# Mutating a minibinder against a GrpB family protein from Oceanicaulis

Target sequence: MGEDAAVFQLSPDPADARRRAEAAFETWRRQHGRQLPRTARIDHVGSTAIEGCETRGDLDIAVRVPEDAFGAARDYLDRTHAADTQAARRKGYAAFTAPGYALEVGVQLVVMGDEQDRLLDFRDALTSDRALLARYNALKRAYRGREMARYREAKAAFIRDILDT

Starting binder sequence: NSSDETERKMQAAKKELVDFAKKNSDVEAIIDFFEKNFGELKESVREMLKKMTLDELLAHLLQVILNSYYPYID

A model of the two together, with the target as the first chain:
Amino acid sequence: MGEDAAVFQLSPDPADARRRAEAAFETWRRQHGRQLPRTARIDHVGSTAIEGCETRGDLDIAVRVPEDAFGAARDYLDRTHAADTQAARRKGYAAFTAPGYALEVGVQLVVMGDEQDRLLDFRDALTSDRALLARYNALKRAYRGREMARYREAKAAFIRDILDT
Amino acid sequence: NSSDETERKMQAAKKELVDFAKKNSDVEAIIDFFEKNFGELKESVREMLKKMTLDELLAHLLQVILNSYYPYID
């Protein structure tokens, strides 16, 4: 419940937030990467993976696997991570939070090619289109200080428009 | 297009949950309904949800539905 009522905040120093997330990503990958199925692709995604993006300072990690490796990857993450309270498990999708970091670390496990396999596309679209990134930053600034749930709704609508074009 | 279909599915899922909750004030029944129709919840999450008021539970599960249909990243 507390997270649902949390206030959407932005880092006062996005470049520093990005550096911290990048360092945490390298640490996470070193700790967990060899334990995941060999076919897994591990990517830094979300706002801290995009130069010049406004951010809360969270690290978001995408773990993408072939369908036949999903169970093994999920079992490993179940043993080493907490379930994300803001997500439900579905066929080919599970979300986790990583303990022990100074920043929030989210991990999303998806099956390659499935409907939920869109995190890299979102990152890449914003990385390659300065006008689009400016719109995303403006959205974030407009919701600064608003309830997290309202921000997430607005972000979902923005993502829908991006991935449709 | 597939994005309109995703939005339609999400809105239908939200409506289905809201409609069920209007007819059922039992927190455990709502959680059971959610898991049967929308997605599995780990036991630790389920225990957290059982402690919520009905209004809190509904608001939370509507957010979980949103996060199930659109990339949950920040």

All structures here are computer models, and every effect on binding is predicted from them rather than measured.

## L66G and D74K

Each mutant is compared with the parent sequence, the best design so far, and replaces it only by doing better. In the starting binder, L66 lies on helix 4 against target R152, E153 and A156. The terminal D74 hydrogen-bonds to target S47 and D60 and forms salt bridges with R56 and K155, but sits near the like-charged D58.

Predicted binding under L66G and D74K is severely impaired. K74 finds a salt bridge with target D84, while G66 makes no lasting contact. Glycine removes a hydrophobic side chain and tends to destabilize helices, so it is a plausible culprit.

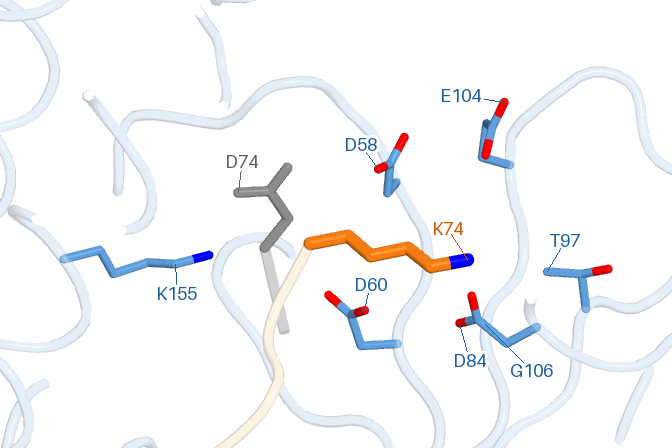
D74K with target D58, D60, D84 and K155; close-ups show the old side chain in gray, the new in orange and target residues in blue. Each close-up shows one of several predicted models, with close polar atoms joined by dashes; the description keeps to bonds found in a majority of the models.

## M48Q and V64A

Binder M48, on helix 3, touches target T85, and V64, on helix 4, covers Q86, A87 and A88.

The change is predicted to hurt binding. Q48 lets go of T85, A64 loses Q86, and binder E40 loses its backbone hydrogen bond to target R89. This target loop probably prefers fuller nonpolar cover.

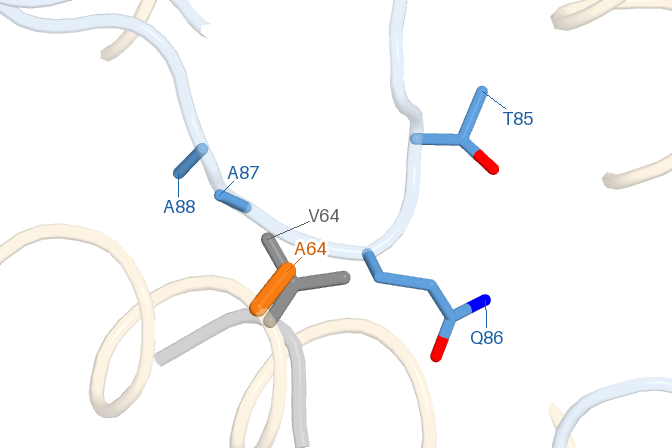
V64A beside target T85, Q86, A87 and A88.

## E7D and D74R

Binder E7, on helix 1, rests against target R160 in a salt bridge, while D74 pairs with R56 and K155.

In the model, these mutations leave the binder about as sticky as before, and neither is kept. The shorter D7 retains the salt bridge but not the packing, and R74 switches to target E3 and D84. Either both mutations are neutral or their effects cancel.

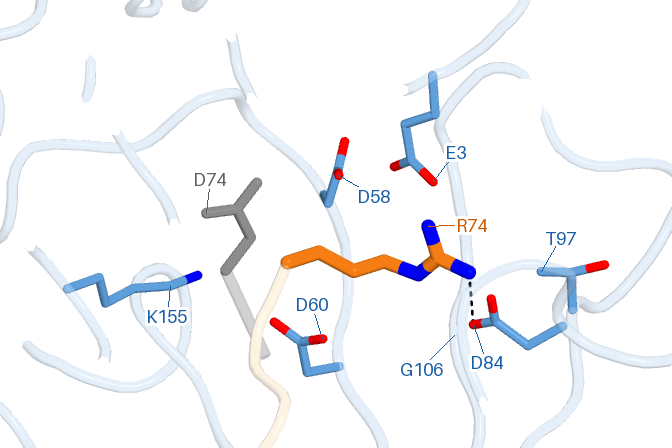
D74R among target E3, D58, D60 and D84.

## L66V and I73H

Binder L66 leans on the target helix carrying A156. In the binder's tail, I73 nestles among target G46, D60, L119 and F122.

This form of the binder is expected to grip less tightly. V66 only grazes A156, and H73 touches D60 and Q108 but leaves L119 and F122. Valine seems too short and histidine too polar, though their effects cannot be separated.

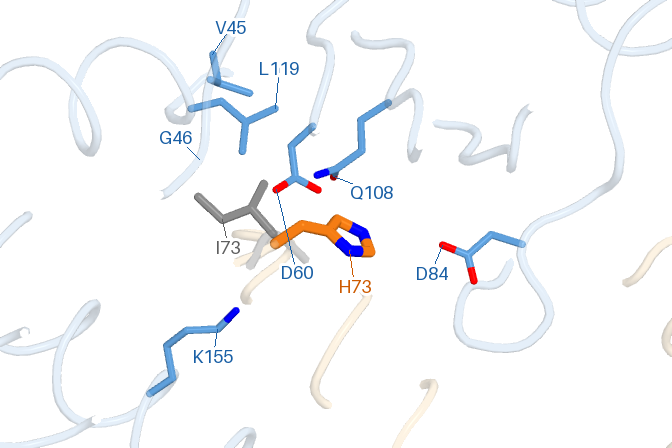
I73H with target G46, D60, Q108 and L119.

## G39A and V45A

Binder G39 sits in a loop that skims target A88, R89 and R90, and V45, on helix 3, touches T85.

With both alanines in place, predicted binding falls sharply. A39 meets A88, but binder F34 and L41 lose that residue, and A45 no longer holds T85. The loop may need glycine's backbone freedom, or trimming valine may leave a gap.

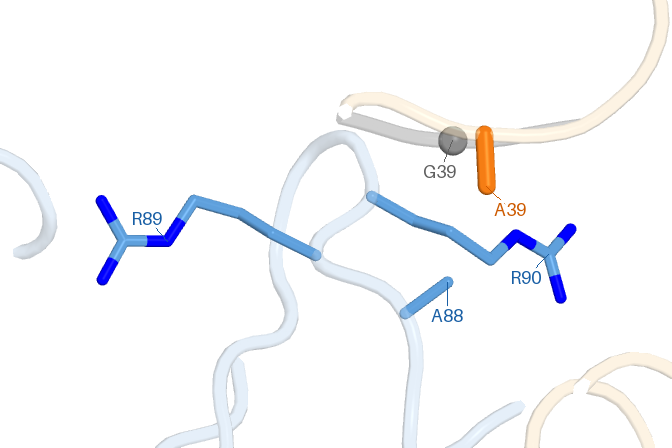
G39A next to target A88, R89 and R90.

## F34Y and Y72H

Binder F34, on helix 2, touches target A88. The tail residue Y72 lies against D84, Q86 and R152, hydrogen-bonding to R152 and, through its backbone, to Q108.

The forecast for this pair is a large impairment. Y34 still meets A88. H72 hydrogen-bonds to D84 and Q108 but gives up tyrosine's packing, suggesting that polar bonds cannot replace the larger ring. The hydroxyl added at 34 could also contribute.

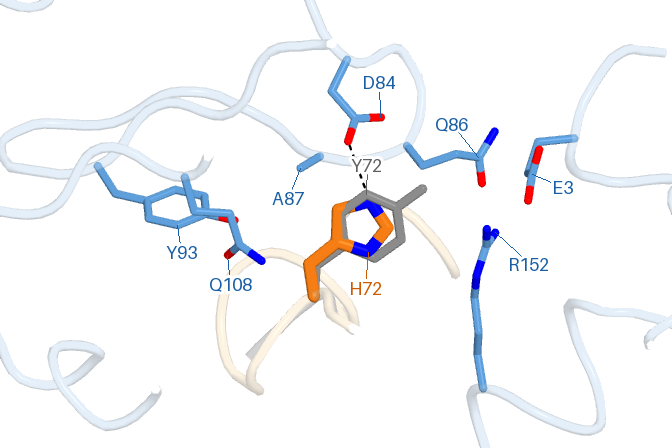
Y72H with target D84, Q86, Q108 and R152.

## V64I and S68D

On helix 4, binder V64 covers target Q86 through A88, while S68 only brushes A88, R90 and Q116.

Modelled binding under V64I and S68D is impaired. I64 keeps valine's partners and D68 gains a salt bridge with R90, but binder Q63 loses its hydrogen bond to target E153, and P71 leaves I159. The local gain may come at the price of a poorer fit elsewhere.

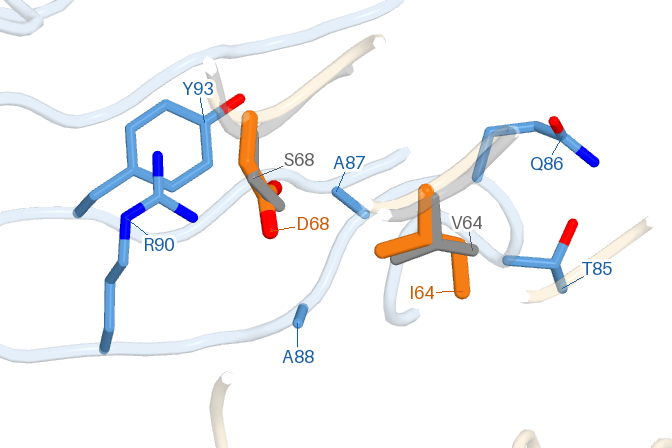
V64I and S68D facing target Q86, A87, A88 and R90.

## P71K and Y72H

In the tail, binder P71 touches target I159, and Y72 lies against D84, Q86 and R152.

The double change hurts predicted binding. K71 turns to Q116 and L119, and H72 keeps only glancing contacts. Histidine again packs less well than tyrosine, and losing the rigid proline may loosen the tail.

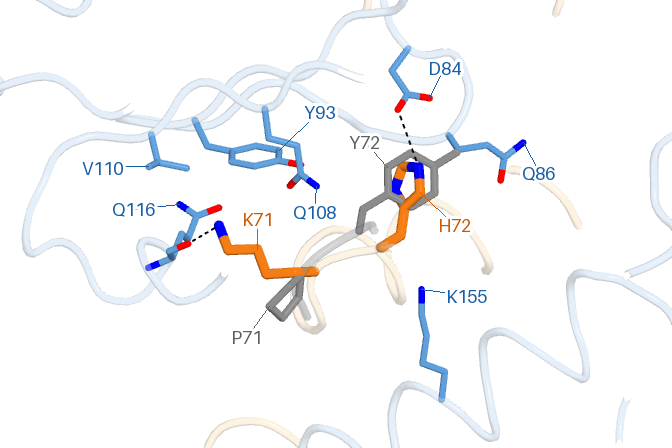
P71K and Y72H with target D84, Q86, Q108 and Q116.

## D4S and L66N

Binder D4, on helix 1, sits near the like-charged target D164, and L66 contacts R152, E153 and A156.

These mutations are expected to make the binder far less sticky. S4 removes the repulsion, but N66 scarcely reaches A156, and binder Q63 and Y70 lose contacts along the same target helix. A small polar side chain probably cannot do leucine's job.

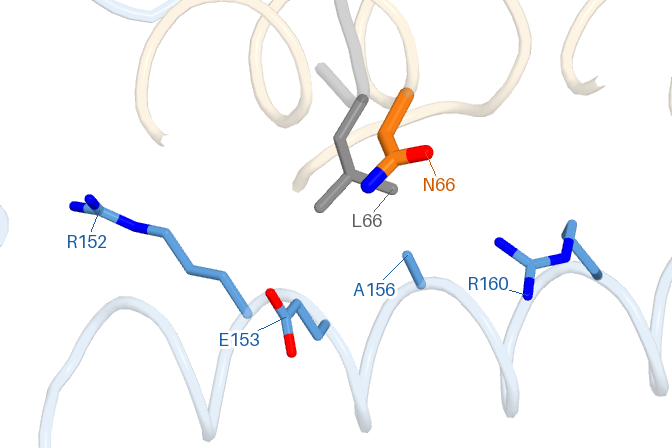
L66N opposite target R152, E153, A156 and R160.

## T6K and S68R

Binder T6, on helix 1, grazes target E115, and S68 has only slight contact with A88, R90 and Q116.

The T6K, S68R form is predicted to grip more tightly and becomes the parent sequence. R68 lies along target R90, forms a salt bridge with E115 and hydrogen-bonds to Q116 through its backbone. K6 lands near the like-charged R118. Arginine's reach may explain the gain despite the nearby positive charges, but neither mutation is tested alone.

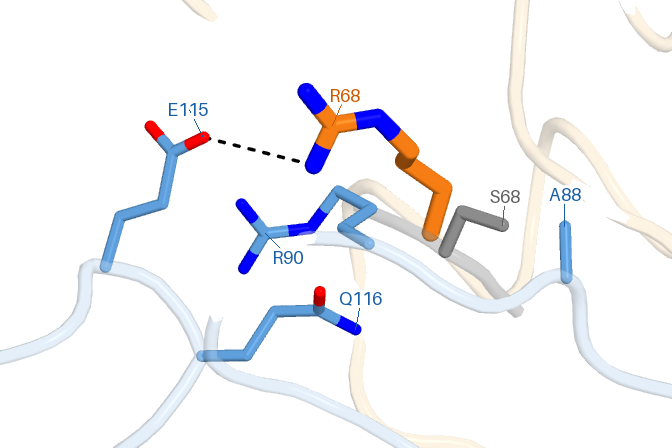
S68R with target A88, R90, E115 and Q116.

## L66H and R68K

Binder L66 still rests on target R152, E153 and A156, and R68 spans R90 and E115.

With L66H and R68K in place, predicted binding falls steeply. The model cannot place this binder reliably, so there are no contacts to explain the drop, though it fits the pattern of other L66 replacements.

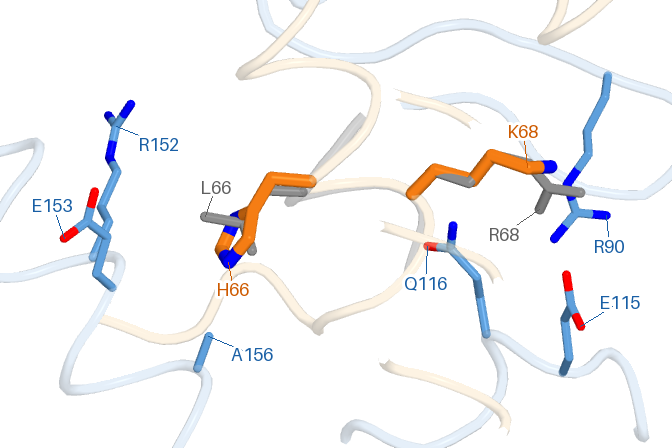
L66H and R68K with target R90, E115, R152, E153 and A156.

## M48Q and D74Q

Binder M48 touches target T85, and D74 bonds with S47, R56 and K155.

The computed verdict on this pair is a probable impairment. Q48 hardly meets T85. Q74 touches D58 and hydrogen-bonds to D60 through its backbone, but being neutral it forfeits the side-chain salt bridges. Either loss could matter.

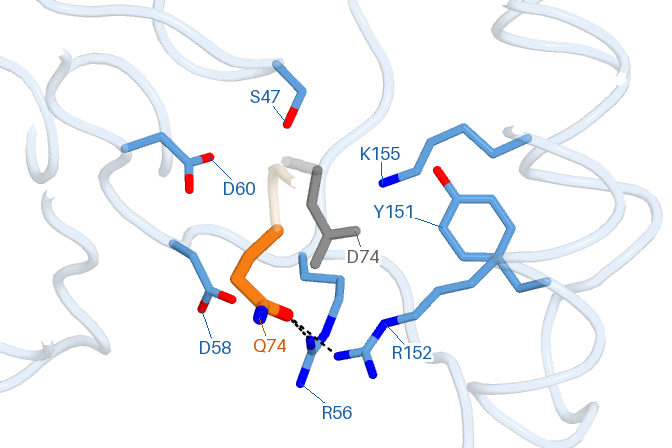
D74Q with target S47, R56, D58, D60 and K155.

## L41F and D74R

Binder L41, in the loop before helix 3, touches target A88, while D74 pairs with R56 and K155 close to the acidic D58.

Predicted binding under L41F and D74R is improved, and both enter the parent sequence. F41 stays on A88. R74 lies against D58, D60 and G106 and forms a salt bridge with D84, so its charge seems to suit this acidic patch. Since D74R gave no net gain alongside E7D, the larger F41 may contribute here, or E7D may have masked a benefit.

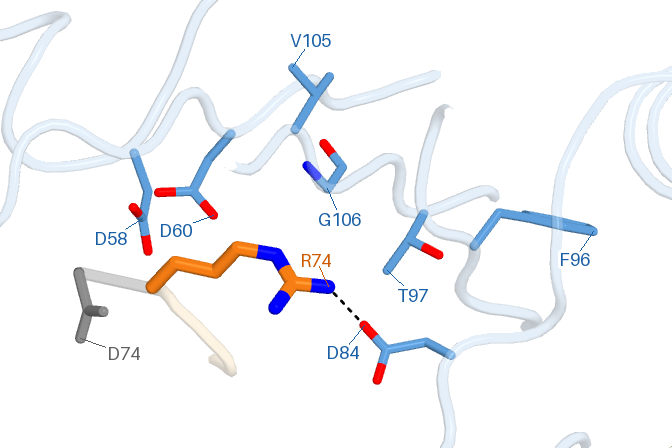
D74R against target D58, D60, D84 and G106.

## I73F and R74K

Binder I73 sits among target G46, L119 and F122, and R74 pairs with D84.

The change is roughly neutral for predicted binding and is not carried forward. F73 keeps those neighbors and adds target V45 and D60, while K74 forms salt bridges with target E3 and D84. Preserving a hydrophobe followed by a positive charge probably explains the tolerance.

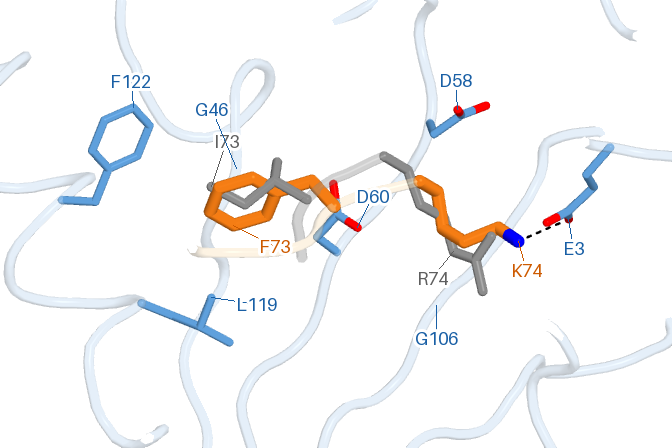
I73F and R74K with target E3, D58, D60, L119 and F122.

## Y70H and R74N

Binder Y70 opens the tail, lying on target A156 and R160, and R74 occupies the acidic patch.

The model finds this mutant less sticky toward the target. H70 keeps tyrosine's partners, whereas N74 touches R56 and D58 but loses the D84 salt bridge. As with glutamine, the missing charge is a likely cost, though the smaller ring at 70 may add to it.

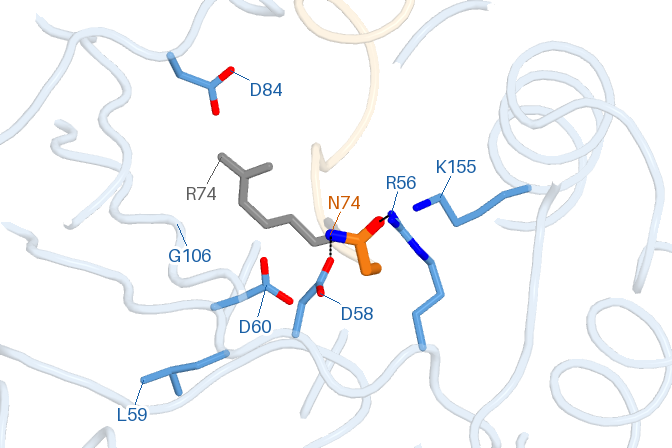
R74N with target R56, D58, D60 and D84.

## S2A and L66Y

Near the start of helix 1, binder S2 brushes target D164. L66 contacts R152, E153 and A156.

This form is expected to hold the target less tightly. A2 makes no persistent contact. Y66 keeps E153 and A156 but loses R152, and binder Q63 slips off target A149. Leucine's shape, as well as its hydrophobicity, seems to matter.

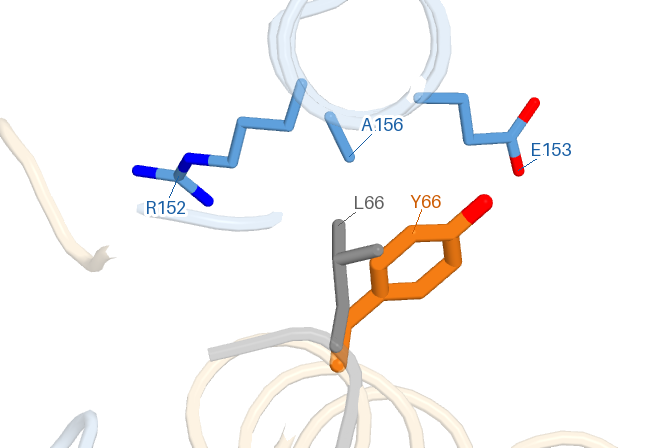
L66Y facing target R152, E153 and A156.

## G39Q and H60K

Binder G39 skims target A88 through R90. H60, on helix 4, hydrogen-bonds to target D4 and the backbone of T85.

With G39Q and H60K in place, modelled binding drops greatly. K60 forms a salt bridge with target D4 and still bonds to T85, while Q39 has no stable partner. These contacts do not explain so large a loss. Both mutants lacking G39 fare very poorly, hinting that the loop depends on glycine.

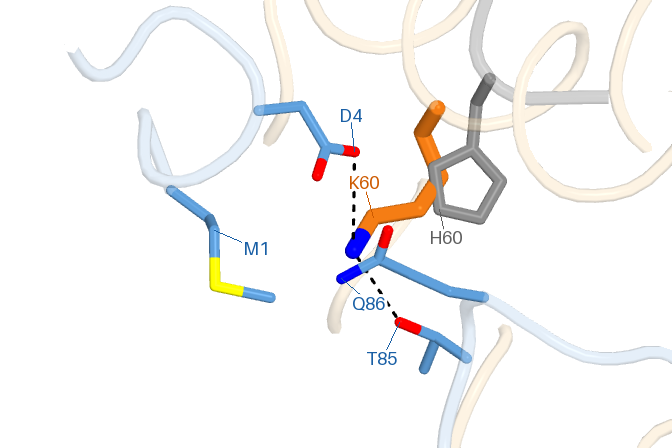
H60K with target M1, D4, T85 and Q86.

## The final design

The best design carries T6K, L41F, S68R and D74R. It is predicted to bind far better than the starting binder, with a confidently modelled interface.

Final binder sequence: NSSDEKERKMQAAKKELVDFAKKNSDVEAIIDFFEKNFGEFKESVREMLKKMTLDELLAHLLQVILNRYYPYIR

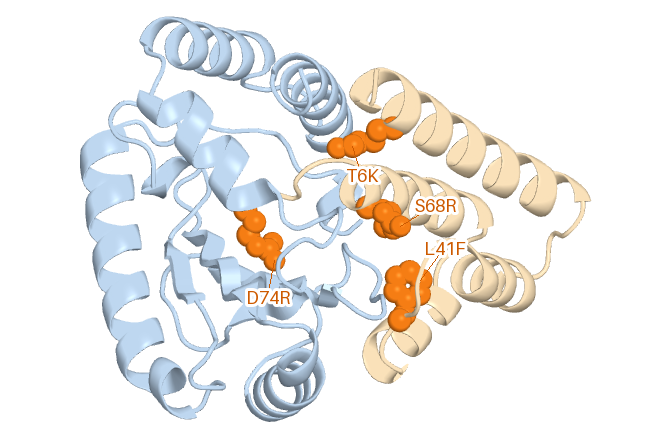
The whole final complex, with the target pale blue, the binder pale orange and side chains that differ from the start as orange spheres.

## What this target wants from a binder

The predictions favor leucine at binder position 66, against target R152, E153 and A156; every smaller, more polar or aromatic replacement appears in a poorer mutant. They also favor nonpolar cover for target T85 through A88, supplied by binder F41, V45, M48 and V64, with glycine kept at 39.

In the tail, the models prefer Y70 and P71 against the target helix, tyrosine at 72 beside target D84 and Q86, and a large hydrophobe at 73 against L119 and F122. Position 74 does best with arginine or lysine facing target D58, D60 and D84, and position 68 with arginine reaching E115.

The predictions argue against histidine in the tail, neutral amides at 74, and shrinking the nonpolar contacts or making them polar. A new salt bridge is no guarantee of a predicted gain. Because every mutant carries two mutations, each single-position preference remains an inference.